Designing an antibody against PilZ

The target was the pilus assembly protein PilZ from Methylobacterium, possibly one domain of it.

Target sequence: MPADGEAALTTPTGRRNAFRFGVIRFDSEPVGLECLVWELTGDGAILEIEPHSIAPNLFRLESADLSLDRACRVTGREGRKLTVQFGG

Starting antibody Fv, numbered sequentially along each chain: VH: QVQLQQPGSELVRPGASVKLSCKASGYTSISFVFHWVKQRPGQGLEWIGNISTYTGKINYNEKFKRKATLTVDTSSNTAYMELSSLTSEDSAVYFCTVNFGLYWGQGTSVTVSS VL: DVVMTQTPLSLPVSLGDQASISCRSSQSLLLSFGENSLHWYLQKPGQSPKLLIYKADYFVSGVPDRFSGSGSGTDFTLKISRVEAEDLGVYFCSQDLKKTSTFGGGTKLEIK

Predicted complex (target, then binder):
């Protein structure tokens, strides 16, 4: 039986607190692109961009809310979602 | 965090035009997709259109295609909406929002004096 | 042209009541990954709209756990298990399935 606690009432993969603001930055562009950070995996992230936005395959992901500043490579694209792997 | 600055009010005459602004701050050198939303007193929300400072692409609600013109100044991260041929139907609060609806301006109250 | 229909238009409640608000779209809002391009906002008097629920059942940080969102395709529901004073206001659903967006007509949650 699970103990009384956060595991029964709050899940790490629950729909609460599911996303945070992020910024995609490119070396070749003077401006960054807004995004949502949906999930941090062990070595990457799942991001969402606006429907008509285009992100390159290589970029830097920043998020103050997540204390994140990482180089990224896109490993998957589906709809508005980007799957990325952190570099370095 | 992103903050959107809009002027509080505009008083304009019927038949004139007004250009509303929405300035994003709190981050430098970030492109946004700015969305504009109309709300008449005591009424619901109407989406007017959006504009990307990254791609320059604009999408309008068909209802507003001949009323609103969306532009941006990427150097100041400011979006603009010009409303033309103003009538009393245009008296409303006009909001801007970015970042998938996470950040909203406080709205500009436009009053078209009859 | 996606039409969003909200019911009821007005929902009088007592504090502590359960509230349920419906949003129906004229087209399916289902996207890939099983997600729906349907969002919920709360607008309190004199304030800007505030996003509560993204893609039907994903909550913005800080939204209380008494809120729940459900539905898929064309029928969506927002529920509040125990209404508190801070929950009062007008709830709007919206869709952004393609390049444009539309709002539902709103549901005013108010004290009876």
């Amino acid at each position: 039986m699970p103990a009384d606690g956060e595991a029964a009432l709050t899940t790490p993969t629950g729909r609460r607190n599911a996303f945070r603001f992020g910024v995609i930055r490119f070396d070749s562009e003077p401006v960054g692109l807004e995004c949502l950070v949906w999930e941090l995996t062990g070595d990457g992230a799942i991001l969402e961009i606006e429907p008509h936005s285009i992100a390159p395959n290589l970029f830097r992901l920043e998020s103050a809310d997540l204390s994140l500043d990482r180089a990224c490579r896109v490993t998957g694209r589906e709809g508005r979602k980007l799957t990325v792997q952190f570099g370095g | 965090q992103v903050q959107l600055q809009q002027p509080g009010s505009e008083l304009v005459r019927p038949g004139a035009s007004v250009k509303l602004s929405c300035k994003a701050s709190g981050y430098t050198s970030i492109s946004f997709v700015f969305h504009w939303v109309k709300q008449r007193p005591g009424q619901g929300l109407e989406w007017i259109g959006n504009i990307s400072t990254y791609t320059g692409k604009i999408n309008y609600n068909e209802k507003f295609k001949r009323k609103a013109t969306l532009t941006v100044d990427t150097s100041s991260n400011t979006a603009y909406m010009e409303l033309s041929s103003l009538t009393s139907e245009d008296s409303a609060v006009y909001f801007c929002t970015v970042n998938f609806g996470l950040y909203w301006g406080q709205g500009t109250s436009v009053t078209v004096s009859s | 042209d996606v039409v969003m229909t909200q019911t009821p238009l007005s929902l009088p409640v007592s504090l502590g009541d359960q509230a349920s608000i419906s949003c129906r779209s004229s087209q399916s809002l289902l996207l890939s990954f099983g997600e729906n391009s349907l969002h919920w906002y709360l607008q309190k008097p004199g304030q800007s709209p505030k996003l509560l629920i993204y893609k039907a059942d994903y909550f913005v940080s800080g939204v209380p756990d008494r809120f729940s969102g459900s539905g898929s395709g064309t029928d969506f529901t927002l529920k509040i298990s125990r209404v508190e004073a801070e929950d009062l206001g007008v709830y709007f659903c919206s869709q952004d399935l393609k390049k444009t967006s539309t709002f539902g007509g709103g549901t005013k949650l108010e004290i009876k």

All structures and outcomes here were predicted by computer, and none was tested experimentally.

The first round combined heavy Ile30Asp in CDR-H1 with heavy Asn59Tyr in CDR-H2. Ile30 had rested on target Val23, and Asn59 had hydrogen-bonded to target His52. Predicted recognition was poorer than with the starting design, which remained the reference, the best design so far. Asp30 formed a salt bridge with target Arg25 and Tyr59 lay against His52, but heavy Ser29 lost its backbone hydrogen bonds to target Arg25 and Gly32. That loss may have outweighed the new charge pair.

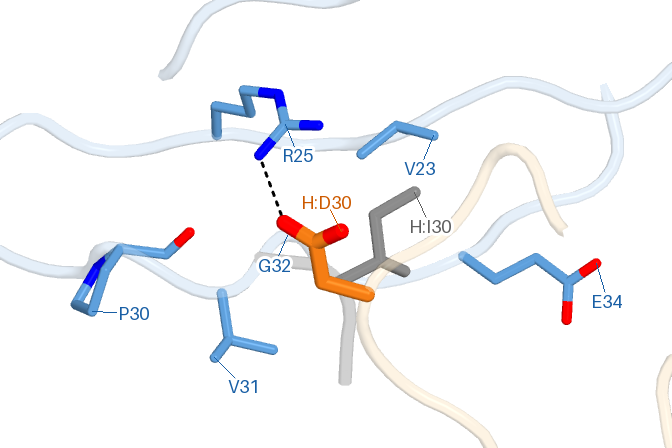
Heavy Ile30Asp near target Val23, Arg25 and Val31, with the old side chain gray, the new one orange and the target blue. These views use one predicted model apiece and draw its polar contacts as dashes; a bond that most other predictions lack is treated as absent in the text.

Next came heavy Phe100Val in CDR-H3 and light Asp57Leu in CDR-L2. Phe100 had covered target Cys35, Leu36, Glu48, Ile49 and Glu50, while Asp57 had paired with target Arg15. Following these replacements, the antibody was expected to bind more weakly. No reliable pose emerged. Valine cannot span a ring's surface and leucine cannot form a salt bridge, so either could have been responsible.

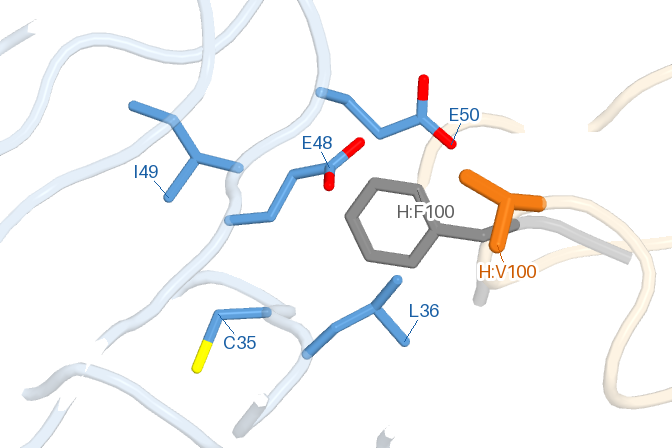
Heavy Phe100Val with target Cys35, Leu36 and Glu48 to Glu50.

Heavy Val33Tyr changed a CDR-H1 residue that touched target Glu50 and made a backbone hydrogen bond to target Glu34. The predicted verdict was an impaired binder. The model could not place it with confidence, perhaps because a large ring did not fit so close to the target's strand.

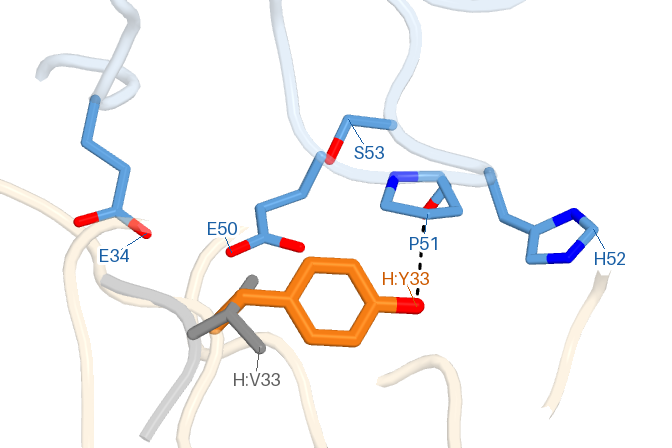
Heavy Val33Tyr with target Glu34 and Glu50 to Ser53.

Light Phe59Leu altered CDR-L2, where the ring had lain against target Arg15 and Arg16 and the backbone had bonded to Arg15. Predicted recognition improved greatly, and this variant became the reference. Leu59 only grazed target Arg15 and Phe19, which hardly explained the gain. The smaller residue may have let the antibody settle differently, since heavy Phe32, Asn99 and Leu102 gained contacts with target Phe21, Cys35 and Leu36, respectively.

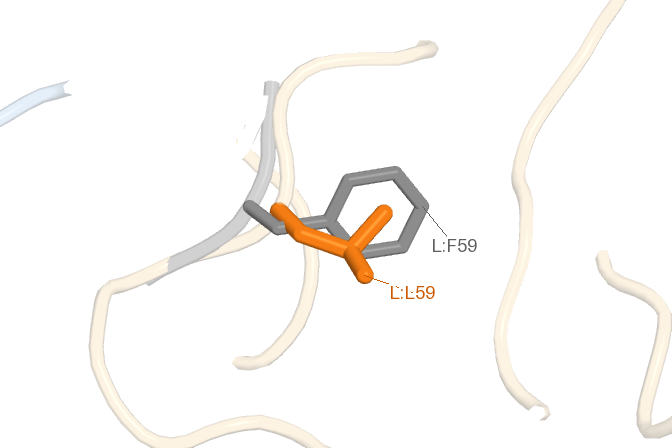
Light Phe59Leu, with the old binder superimposed on the new pose and no target residue near enough to draw.

Heavy Asn99Ile was paired with light Tyr58Phe. Asn99, in CDR-H3, had touched target Phe21 and hydrogen-bonded to target Glu34 and Cys35; Tyr58, in CDR-L2, had rested on target Phe19 and Trp38. The pair was predicted to bind far more weakly. Phe58 kept Trp38 but traded Phe19 for target Arg15 and Asn17. Ile99 kept Phe21 and its backbone bond to Glu34, but the bonds made by the amide disappeared, a likely cost.

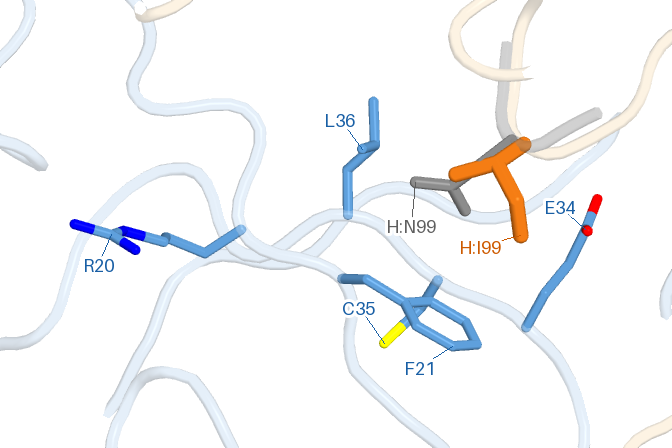
Heavy Asn99Ile with target Phe21, Glu34 and Cys35.

The following round joined heavy Asn99Gly to heavy Tyr27Phe, at a CDR-H1 ring that also touched target Phe21. The computed verdict was an impaired binder. Gly99 retained only the backbone bond to target Glu34, and Phe27 had no lasting contact. Losing the amide again fitted the result, although reduced cover of Phe21 could also have contributed.

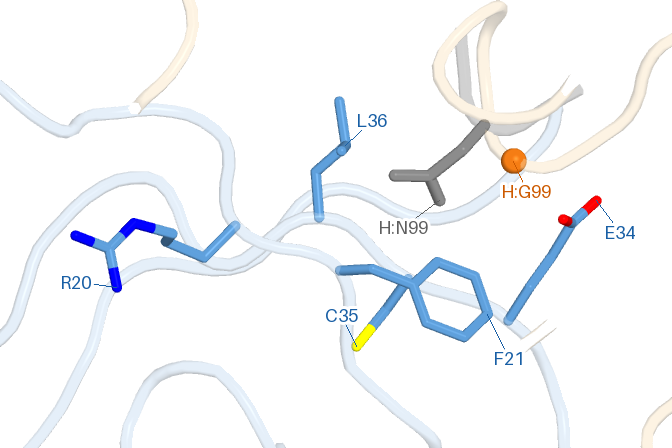
Heavy Asn99Gly with target Phe21, Glu34 and Cys35.

Heavy Ser52Gln and Thr55Glu changed two CDR-H2 residues that touched target His52, the serine through a hydrogen bond. Modelled recognition was far poorer than in the reference. Gln52 bonded to target Ser53 instead, Glu55 found no stable partner, and heavy Val2 and Phe32 lost target Phe21. The longer side chains probably fitted badly against this loop.

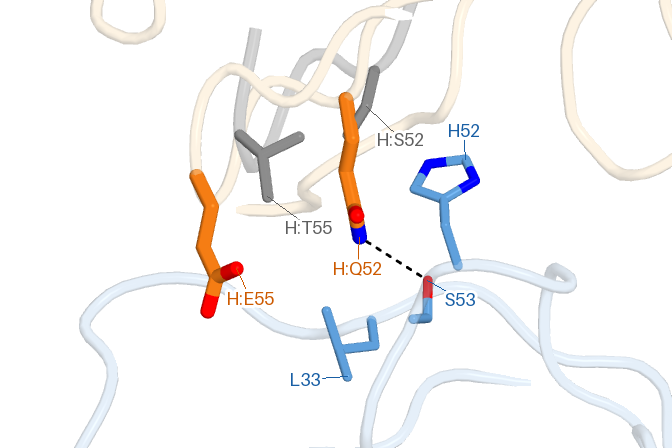
Heavy Ser52Gln and Thr55Glu with target Leu33, His52 and Ser53.

Heavy Leu102Arg, in CDR-H3, came with light Tyr54Asn, in the framework. Leu102 had touched target Leu36, while Tyr54 had covered target Phe19, Leu36 and Trp38 and hydrogen-bonded to target Glu48. The antibody was then expected to bind more weakly. The pose shifted, leaving Arg102 on target Phe21 and Asn54 on Phe19 alone. Two polar replacements were presumably poor partners for this largely hydrophobic patch.

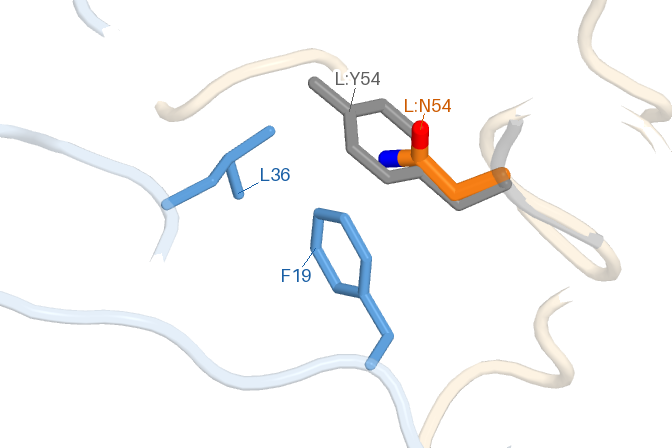
Light Tyr54Asn with target Phe19 and Leu36, the old binder superimposed on the new pose.

Heavy Ser29Lys changed a CDR-H1 residue that held target Arg25 and Gly32 through its backbone. The prediction was a roughly equivalent binder, and the reference stood. Both bonds survived, suggesting that the main chain mattered more here than the side chain.

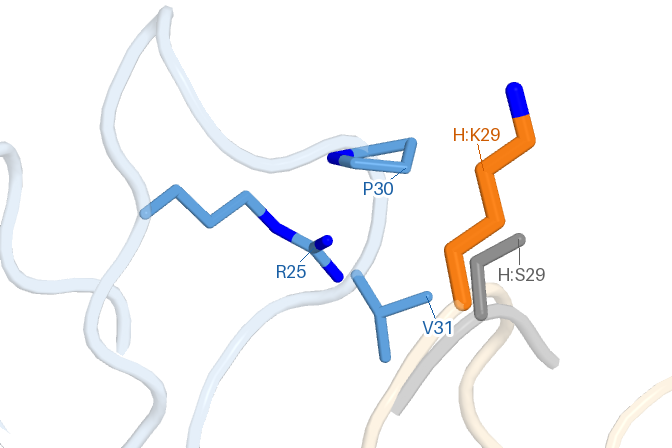
Heavy Ser29Lys with target Arg25, Pro30 and Val31.

Light Phe33Asp, in CDR-L1, was tried with light Asp57Glu. Phe33 had lain against target Glu78 and Gly79, while Asp57 by now had no consistent contact. Predicted recognition improved, and the pair entered the reference. Asp33 touched only Glu78, and Glu57 had no regular partner. These contacts did not explain the gain, and neither replacement could be credited alone.

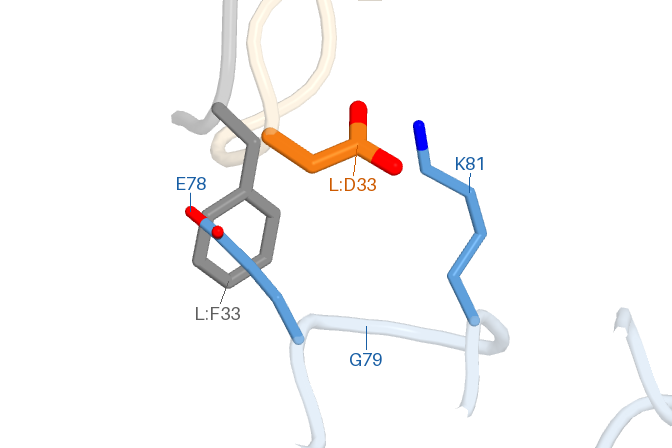
Light Phe33Asp with target Glu78, Gly79 and Lys81.

Heavy Tyr54Phe, in CDR-H2, accompanied light Val60Gln, in CDR-L2. Tyr54 had touched target Glu29, Leu33 and Ser53, and Val60 had brushed target Phe19. The variant was expected to bind about as strongly as before and was not kept. Phe54 exchanged Ser53 for target Phe26, and Gln60 hydrogen-bonded to target Arg16 and Phe19. Such bonds may merely have replaced bonds to water.

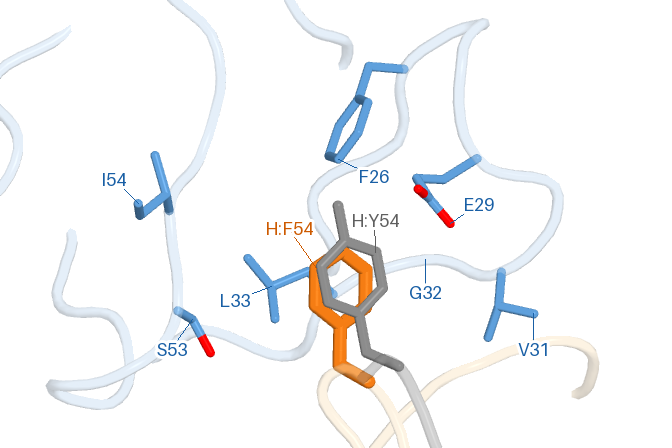
Heavy Tyr54Phe with target Phe26, Glu29, Leu33 and Ser53.

Heavy Phe32Asp and heavy Tyr54Glu came next. Phe32, in CDR-H1, had rested on target Phe21 and Glu34, and Tyr54 still lay on target Glu29, Leu33 and Ser53. The computed verdict was a severely impaired binder. No trustworthy pose was found. Each replacement removed a ring and put an acid where a target glutamate had been close, so lost packing and repulsion were both plausible.

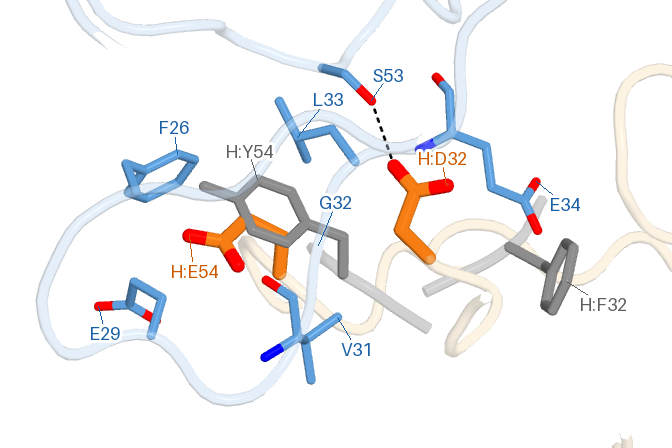
Heavy Tyr54Glu and Phe32Asp with target Glu29, Leu33 and Glu34.

Heavy Phe32Tyr, at the ring on target Phe21 and Glu34, was combined with light Tyr58Ile, at the ring on target Phe19 and Trp38. Predicted recognition was poorer than in the reference. Both residues kept their partners, and Ile58 added target Arg15, so the contacts left the decline unexplained.

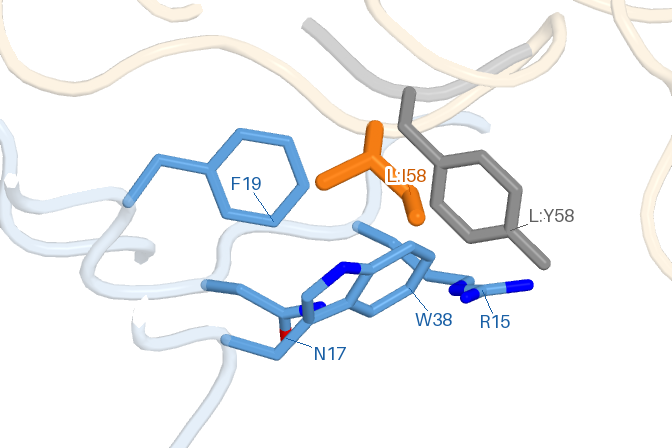
Light Tyr58Ile with target Arg15, Phe19 and Trp38.

Heavy Phe100Leu revisited the ring over target Cys35, Leu36 and Glu48 to Glu50. With it came light Ser61Asp, at a CDR-L2 serine hydrogen-bonded to target Arg20. The antibody was predicted to bind more weakly. Asp61 formed a salt bridge with Arg20, but Leu100 no longer reached Cys35 or Ile49. Incomplete cover of that surface seemed the likelier cause.

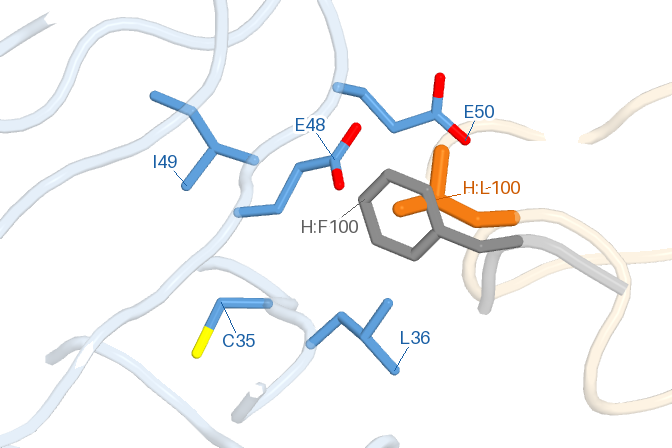
Heavy Phe100Leu with target Cys35, Leu36 and Glu48 to Glu50.

Heavy Ser29Gly and Phe32Val changed the CDR-H1 residues that bonded to target Arg25 and Gly32 and rested on target Phe21 and Glu34, respectively. The modelled verdict was a greatly impaired binder. Gly29 kept both backbone bonds, but Val32 lost Phe21, and heavy Asn99 lost its bonds to Glu34. The ring may have supported that network, though glycine could also have loosened the loop.

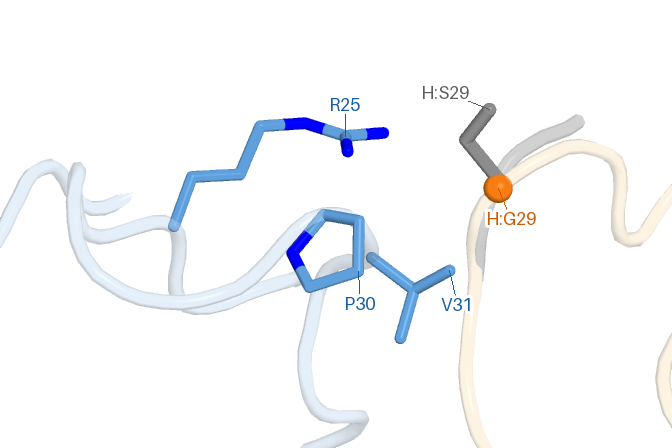
Heavy Ser29Gly with target Arg25, Pro30 and Val31.

Heavy Thr28Ile, at a CDR-H1 residue skimming target Arg25, was paired with light Tyr58Phe, over target Phe19 and Trp38. Predicted recognition about equalled that of the reference, which stayed. Ile28 made a backbone bond to Arg25, and Phe58 kept both partners. The hydroxyl thus seemed dispensable, pointing to heavy Asn99Ile as the likelier cause of the earlier large decline.

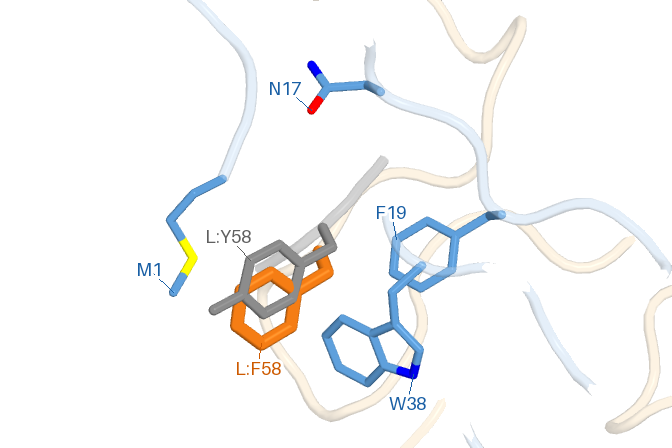
Light Tyr58Phe with target Asn17, Phe19 and Trp38.

Heavy Tyr54Phe, at the ring on target Glu29, Leu33 and Ser53, returned alongside light Lys99Tyr, at a CDR-L3 residue with only slight contact to target His52. The antibody was expected to bind more strongly and became the reference. Phe54 again reached target Phe26, and Tyr99 lay against target Pro51 and His52. Heavy Ser52 and Tyr103 gained hydrogen bonds to target Glu50 and Asp65, respectively. Rings stack well on proline and histidine, and Tyr54Phe had appeared in a neutral pair, so Tyr99 probably helped, although it was never tested alone.

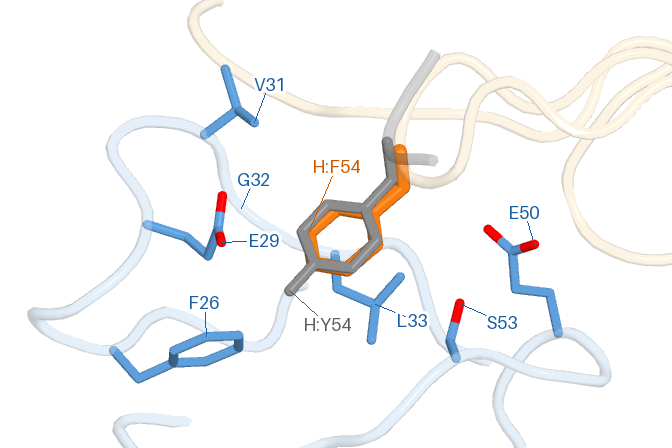
Heavy Tyr54Phe with target Phe26, Glu29 and Leu33.

Heavy Thr55Ile changed a residue loosely touching target Glu50, His52 and Ser53, while heavy Phe100Tyr added a hydroxyl to the ring over target Cys35, Leu36 and Glu48 to Glu50. The predicted verdict was an impaired binder. Ile55 settled on His52 and Ser53, and Tyr100 bonded to the backbone of Glu48 and Glu50. However, heavy Ser31 lost a bond to target Gly32 and heavy Lys57 left His52, suggesting that the added bulk displaced neighbors.

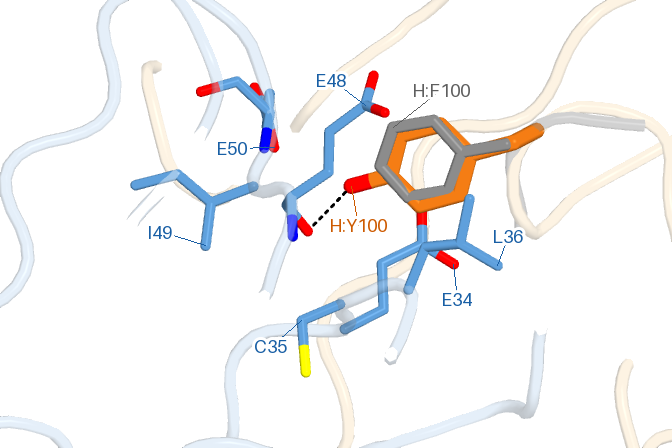
Heavy Phe100Tyr with target Cys35, Leu36 and Glu48 to Glu50.

The best design carried heavy Tyr54Phe and light Phe33Asp, Asp57Glu, Phe59Leu and Lys99Tyr. It was predicted to bind far better than the starting antibody, with a confidently modelled interface.

Final sequence: VH: QVQLQQPGSELVRPGASVKLSCKASGYTSISFVFHWVKQRPGQGLEWIGNISTFTGKINYNEKFKRKATLTVDTSSNTAYMELSSLTSEDSAVYFCTVNFGLYWGQGTSVTVSS VL: DVVMTQTPLSLPVSLGDQASISCRSSQSLLLSDGENSLHWYLQKPGQSPKLLIYKAEYLVSGVPDRFSGSGSGTDFTLKISRVEAEDLGVYFCSQDLKYTSTFGGGTKLEIK

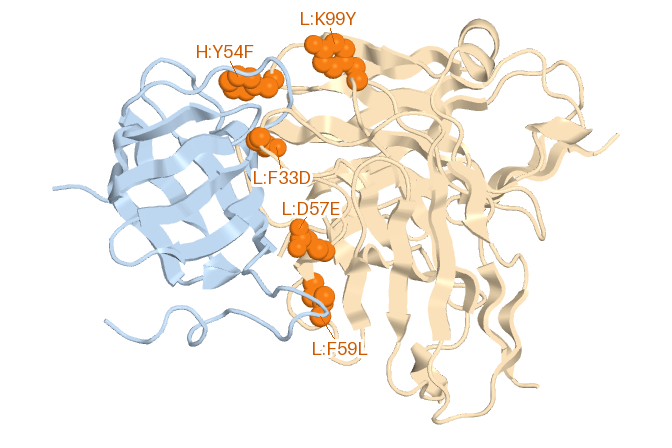
The final complex, with the target pale blue, the binder pale orange and side chains differing from the start as orange spheres.

The predictions favored a heavy chain whose CDR-H1 backbone bonded to target Arg25, Gly32 and Glu34, with a compact valine at heavy 33. They favored heavy Phe32 on target Phe21, the amide of heavy Asn99 at target Glu34 and Cys35, and heavy Phe100 across target Leu36 and Glu48 to Glu50. Short polar residues at heavy 52 and 55 suited the target's His52 loop, and a ring at heavy 54 suited target Leu33. In the light chain, they favored rings at 54 and 58 over target Phe19 and Trp38, leucine at 59, and probably tyrosine at 99 on target Pro51 and His52. Acids at light 35, 57 and 96 met target Lys81, Arg15 and Arg80, respectively, in the final model.

The predictions disfavored shrinking the central rings, putting acids at heavy 32 and 54, and adding bulk at heavy 33 or 100, although most of that evidence came from paired replacements. New salt bridges or hydrogen bonds did not reliably improve predicted binding when existing packing or backbone bonds were lost.